The target was a bacterial PqqD family protein.

Target sequence: MRYLRHPELRFTAVEGEGVVLHLGTRRYFTVSESGLAVLEALAAPRTLEELVPVVLSRYEVAPERAARSVRDFLERCLTAELLAVEQVG

Starting minibinder sequence: GKLRIKFKVFADLSEEEFEEVREKAKKVAEAIRKLRKELTGKEEELEWEVTAYSAPKELKDKIIEFVSSDGYLLFRVGDFYLPVEVIN

Co-folded model of the target and the binder:
Amino acid sequence: MRYLRHPELRFTAVEGEGVVLHLGTRRYFTVSESGLAVLEALAAPRTLEELVPVVLSRYEVAPERAARSVRDFLERCLTAELLAVEQVG
Amino acid sequence: GKLRIKFKVFADLSEEEFEEVREKAKKVAEAIRKLRKELTGKEEELEWEVTAYSAPKELKDKIIEFVSSDGYLLFRVGDFYLPVEVIN
Repeated sequence: MRYLRHPELRFTAVEGEGVVLHLGTRRYFTVSESGLAVLEALAAPRTLEELVPVVLSRYEVAPERAARSVRDFLERCLTAELLAVEQVG
Repeated sequence: GKLRIKFKVFADLSEEEFEEVREKAKKVAEAIRKLRKELTGKEEELEWEVTAYSAPKELKDKIIEFVSSDGYLLFRVGDFYLPVEVIN
């Protein structure tokens, strides 16, 4: 399964964190520094396994904790309509 | 026109911590106004406030939630109370 950032997102940084606007829903979100890094990586389709190193390269965290955090973040992003799931085609 | 942003913080904050939250909330509110100006060309009069509530025991993180007249929502992550990242 590959994830992709929704094409209608706009970003600005506030002290290392991100403020995200979804143009379609007109909703605003903040994301942590790690969340912003994940969303930036999702400018191209990525699997969960490809996203975990993004967190590991920036933070001292156990791989299992990083994987759980990324998975939870992605699920919340899906609920907030910040992502698309790439269909295999 | 007016841009009104309400921040809800679910945490037991000291006065010093509350002031830190207020300062960050101001910067977030200004960033939202800037994004809206970039998209619309419109300079908006900014009104914002922060209200703190005791954290529900089941929450694992500080959550900052706001509702504006435009229906947007912010969630904050970064409190060690919750091991799970929440989109703020």

All structures and binding effects here were computed predictions, and none was measured.

The mutant K27E+R76Y was predicted to leave binding about unchanged. In the parent sequence, K27 on the binder's first helix formed a salt bridge with target E15, and R76 on its third strand grazed target E17. The swaps removed both positive charges facing these acids, but the mutant could not be placed reliably, so its contacts could not explain the tie. Neither swap was kept.

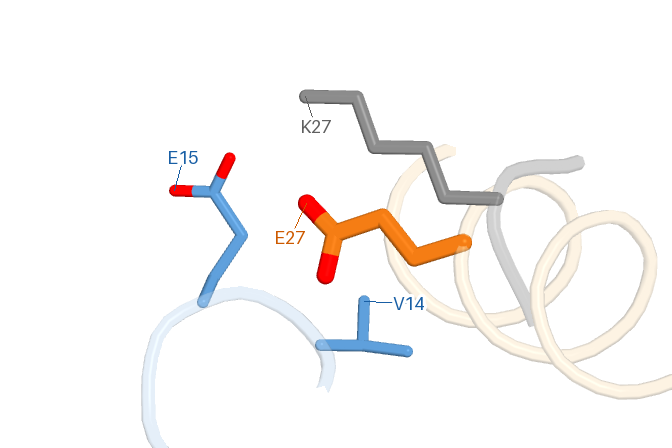
K27E near target V14 and E15, with the old side chain gray, the new one orange and target residues blue. Only one of the repeated predictions is pictured each time, with dashes for its possible hydrogen bonds; the discussion ignores those that don't recur across predictions.

The model estimated that E85Q+V86E did not appreciably change binding. Both positions lay on the binder's fourth strand, and neither had touched the target consistently. The mutant's placement was uncertain, and the parent sequence stayed.

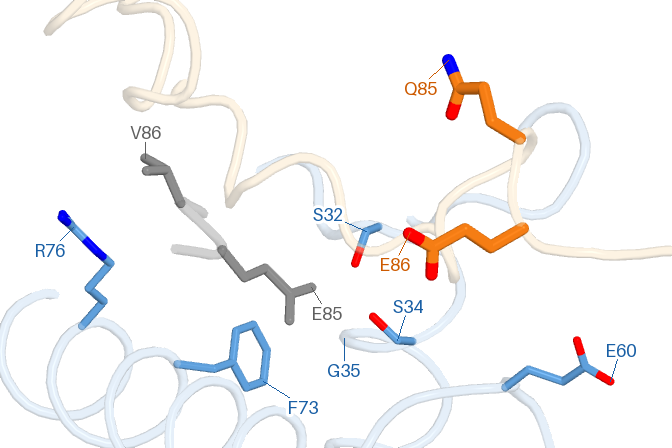
E85Q+V86E laid onto the parent's pose, with target S32, S34, G35, E60, F73 and R76.

Predicted engagement of the target by the L35R+N88L mutant waned. Binder L35, on the first helix, had rested against target T12, while N88 at the chain's end had no lasting contact. A long, charged arginine may have fitted poorly where a compact, nonpolar leucine had sat, though the swaps were not separated and no dependable pose emerged. Both were dropped.

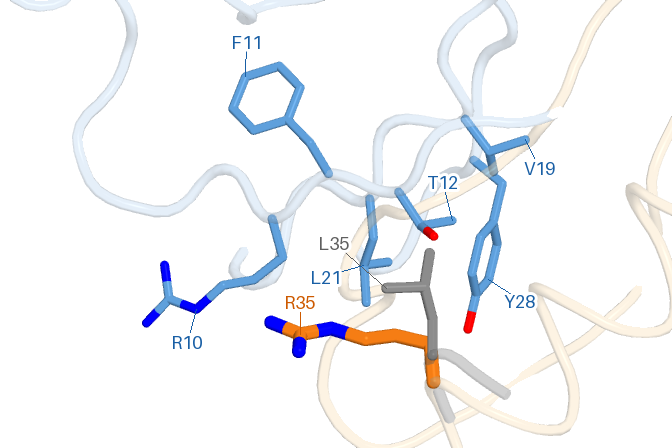
L35R laid onto the parent's pose, with target R10, F11, T12, V19, L21 and Y28.

Next came I32P+F75L, which was expected to hurt binding. Binder I32 had leaned on target Y28, and the backbone of binder F75 had hydrogen-bonded to target T30. Proline lacks the amide hydrogen that a helix needs and could have distorted the first helix, while leucine gave up an aromatic ring on the third strand. Either might have mattered in this discarded mutant, whose position was unresolved.

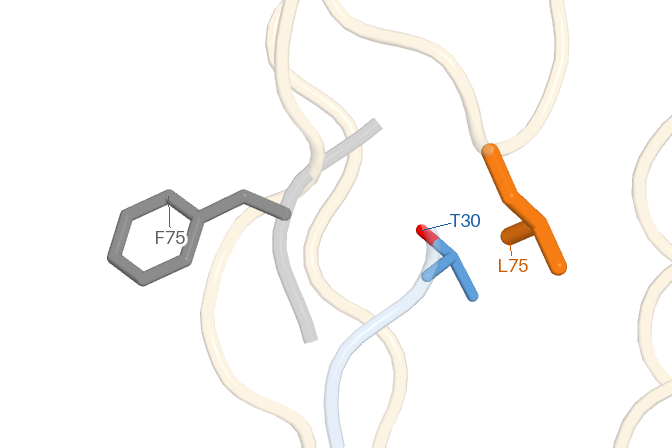
F75L laid onto the parent's pose, with target T30.

G71M+L73K left predicted binding about where it was, although the binder adopted a different pose. Binder G71, in a loop, had brushed target R27, and L73, on the third strand, had lightly touched target Y28 and F29. Afterward, M71 lay against target D72, and K73 had no consistent partner. One contact had replaced some marginal ones without evident benefit, and the parent sequence was retained.

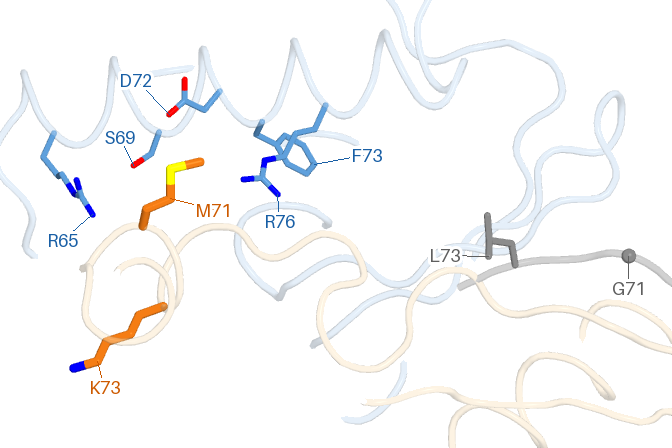
G71M+L73K with the old binder laid onto the new pose, near target R65, S69, D72, F73 and R76.

The model estimated that E20K+V67A boosted binding. Neither position, on the binder's first and second helices respectively, held a contact with the target before or after. The pose shifted, however: binder K24 settled against target E15, L35 against target L21 and E38 against target R10, while binder L39 lost touch with target L21. The gain may have come indirectly from this reseating of the first helix. The mutant became the parent sequence.

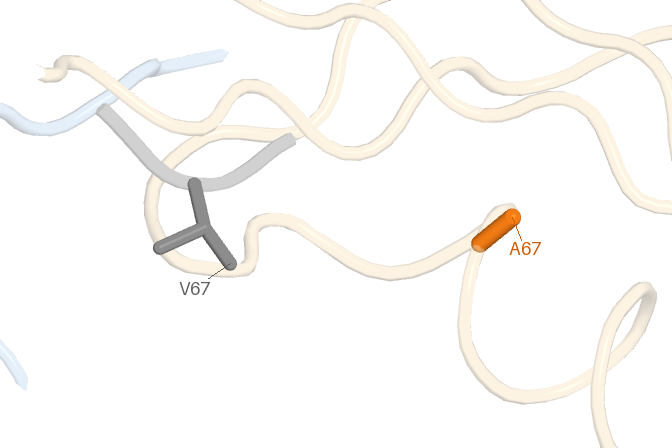
V67A with the old binder laid onto the new pose and no target residue close enough to draw.

Computed engagement by the K27G+L35M+L73M mutant fell. In the new parent sequence, K27 paired with target E15, L35 nestled among target R10, F11, T12, V19 and L21, and L73 lay against target Y28 and F29. Glycine removed the charged side chain and tends to loosen helices, while methionine is more flexible than branched leucine. Any of these could have contributed, and the mutant, which lacked a trustworthy pose, was set aside.

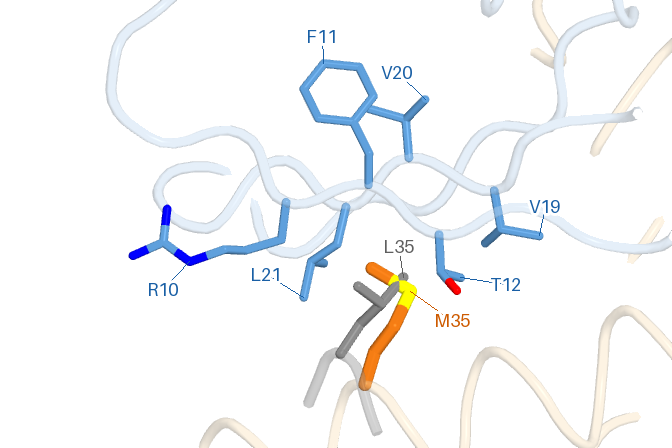
L35M with target R10, F11, T12, V19, V20 and L21.

Consider I32L+L74F, which was predicted to hurt binding severely. Binder I32 had touched target Y28, and L74 had made a backbone hydrogen bond to target T30. Both swaps preserved hydrophobicity but altered shape, so differently branched or bulkier side chains may have disturbed the fit or the binder's own fold. No reliable pose was available to show which, and neither swap was kept.

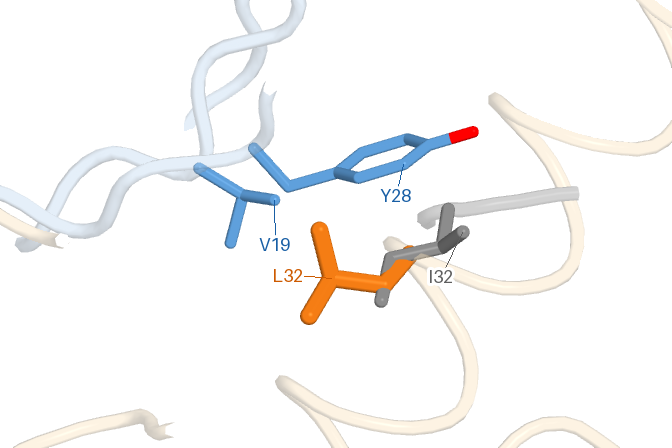
I32L with target V19 and Y28.

D79G+P83L+I87L strengthened predicted binding. Binder positions 79 and 87 lay in loops and 83 on the fourth strand, all without sustained target contact before or after, so the contacts did not explain the gain. Glycine can ease a turn, and replacing proline can regularize a strand, but such effects were only conjecture here. All three swaps entered the parent sequence.

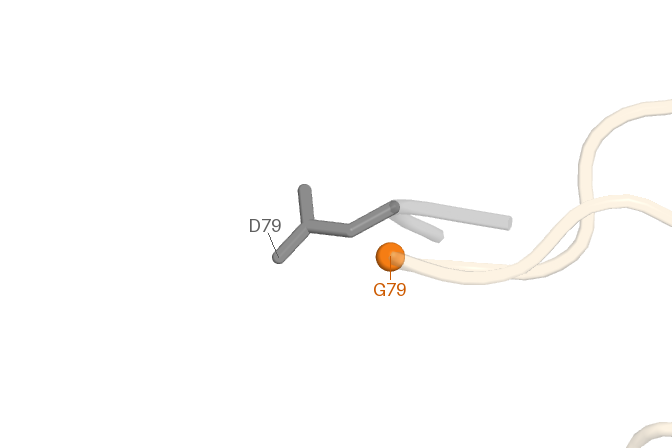
D79G, with no target residue close enough to draw.

The model estimated that R36E+L73A+R76A greatly diminished binding. Binder R36 had both hydrogen-bonded to and lain against target Y28, L73 had covered target Y28, F29 and T30, and R76 had made a backbone hydrogen bond to target E17. Reversing one charge and trimming two side chains plausibly weakened the helix and strand contacts together, although alanine can still make backbone bonds. The mutant could not be positioned with confidence and was rejected.

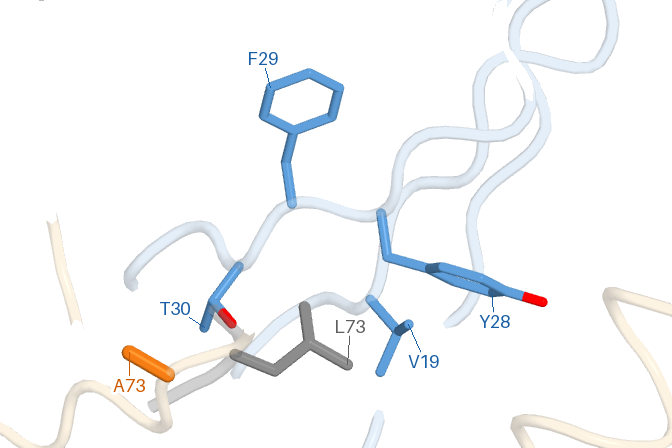
L73A laid onto the parent's pose, with target V19, Y28, F29 and T30.

Predicted engagement by the R36Q+L73Y mutant dropped sharply. Binder Q36 kept the hydrogen bond to target Y28 but lost the close packing that arginine had provided. Binder Y73 still met target Y28, F29 and T30 and added a hydrogen bond to the Y28 backbone, while binder L35 also reached Y28. The lost arginine packing or the bulkier tyrosine may have been costly, but the contacts did not account for so large a fall. The parent sequence stayed.

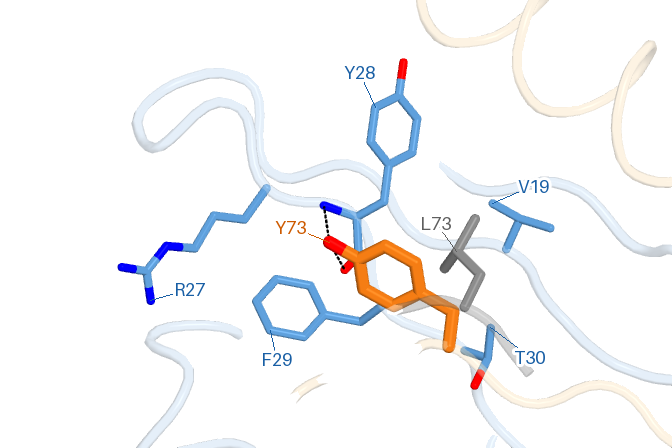
L73Y with target V19, R27, Y28, F29 and T30.

Now take L73A+L74Q, which was expected to hurt binding. Binder A73 still touched target F29 and T30 but no longer reached Y28. Binder Q74 preserved the backbone hydrogen bond to target T30, which needed no particular side chain. Reduced coverage of Y28, or a polar residue replacing leucine on this strand, may have caused the loss. Neither swap was carried forward.

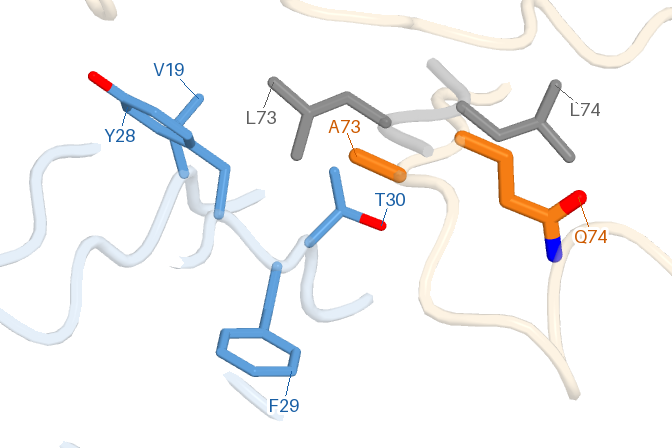
L73A+L74Q with target V19, Y28, F29 and T30.

S69K+D70N was predicted to strengthen binding. These neighbors on the binder's second helix had no persistent target contact in either form. Adding a lysine and removing an acid made the binder more positive, which might have suited a site containing target E15 and E17, but no direct contact explained the result. Both swaps joined the parent sequence.

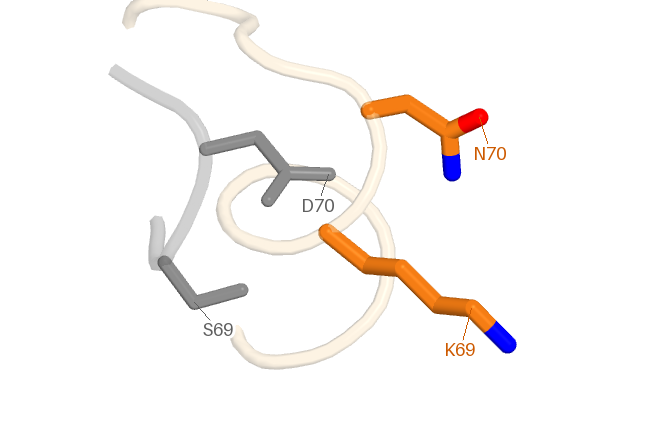
S69K+D70N with the old binder laid onto the new pose and no target residue close enough to draw.

The model estimated that L35Q+L74S diminished binding by a wide margin. Binder L35 had sat among target R10, F11, T12, V19, V20 and L21, and L74 had supplied a backbone bond to target T30. Polar glutamine was probably a poor match for that largely nonpolar patch, and serine removed most of the hydrophobic bulk at 74. Their shares could not be separated, the pose was uncertain, and both were dropped.

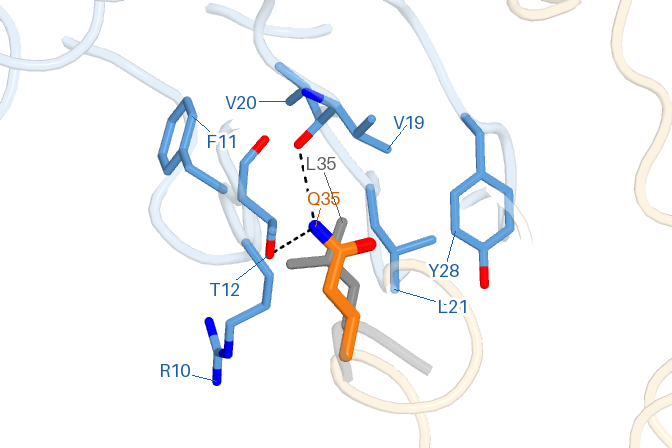
L35Q with target R10, F11, T12, V19, V20, L21 and Y28.

Computed engagement by the K6R+W48Y+E85K mutant intensified. The swaps lay on the binder's first, second and fourth strands, and none of these positions touched the target steadily before or after. Elsewhere, binder R36 gained packing against target Y28. A subtle adjustment of the fold or the added positive charge might have helped, though no single swap could be credited. This mutant became the parent sequence.

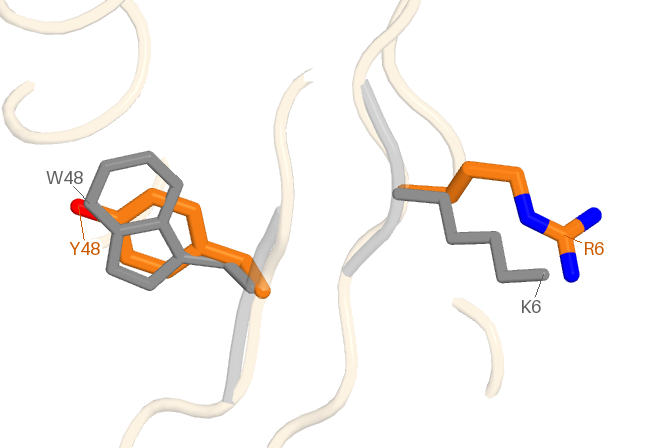
K6R+W48Y, with no target residue close enough to draw.

Turn to L35I+L73I, which barely changed predicted binding. Binder I35 retained leucine's contacts with target R10, F11, T12, V19 and L21 but lost V20. Binder I73 still lay against target Y28 and F29, and binder F75 picked up target V14. Branched, nonpolar side chains of the same size apparently served about equally well, and the leucines were kept.

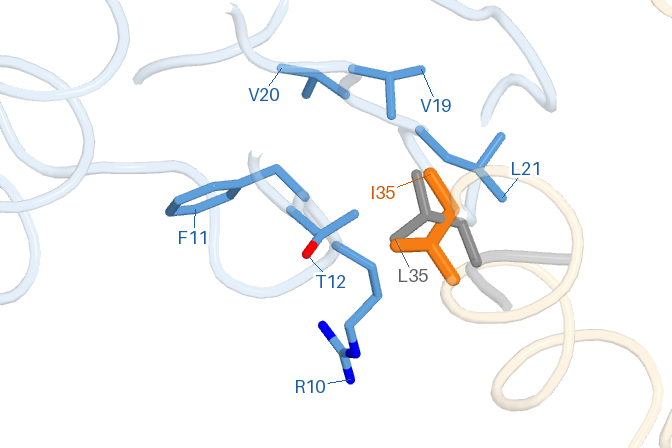
L35I with target R10, F11, T12, V19, V20 and L21.

E43D+E58S left binding essentially unchanged in the prediction. Both were binder loop positions with no regular target contact before or after. Binder R36 lost its packing against target Y28 at no evident cost, suggesting that this contact alone was not decisive. The parent sequence stayed.

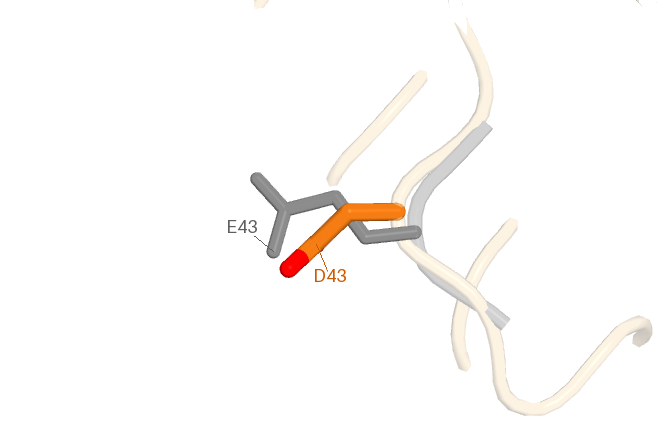
E43D, with no target residue close enough to draw.

The best design overall therefore carried K6R+E20K+W48Y+V67A+S69K+D70N+D79G+P83L+E85K+I87L. It was predicted to bind far better than the starting design, with a confidently modelled interface.

Final sequence: GKLRIRFKVFADLSEEEFEKVREKAKKVAEAIRKLRKELTGKEEELEYEVTAYSAPKELKDKIIEFASKNGYLLFRVGGFYLLVKVLN

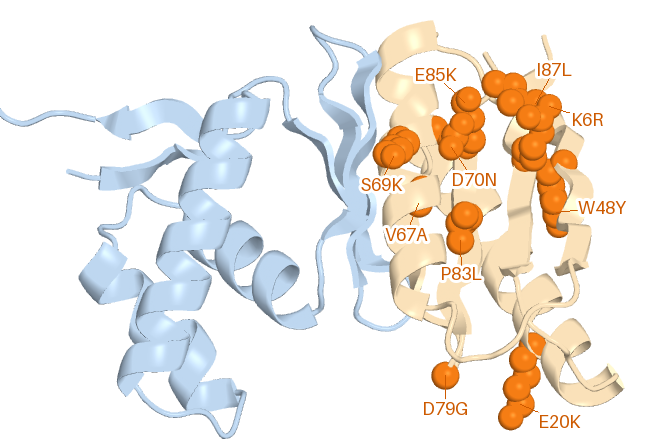
The whole final complex, with the target pale blue, the binder pale orange and side chains that differ from the start as orange spheres.

The predictions favored a binder that laid a helix and a strand against the target's strands. On the helix, position 35 suited leucine or isoleucine in the patch around target F11, T12, V19 and L21, with L39 alongside against target L21, L23 and R26. Binder I32 and R36 met target Y28, assisted by V86 from the fourth strand. Complementary charges flanked this center: binder K24 paired with target E15 and E17, K27 with E15, and E38 with target R10. On the third strand, position 73 suited leucine or isoleucine against target Y28 and F29, and the F75 ring met target E17, V19 and T30. Binder L74 and R76 made backbone hydrogen bonds to target T30 and E17, respectively.

The predictions disfavored mutants with arginine, glutamine or methionine at binder position 35, with alanine, tyrosine or methionine at 73, or with any of the replacements tried for I32, R36, L74 or F75. Because swaps always came in groups, these warnings applied to combinations rather than to proven individual culprits. Every predicted gain came from positions without steady target contact, so the favored course was to preserve the nonpolar center, its flanking charges and the backbone bonds while varying the scaffold around them.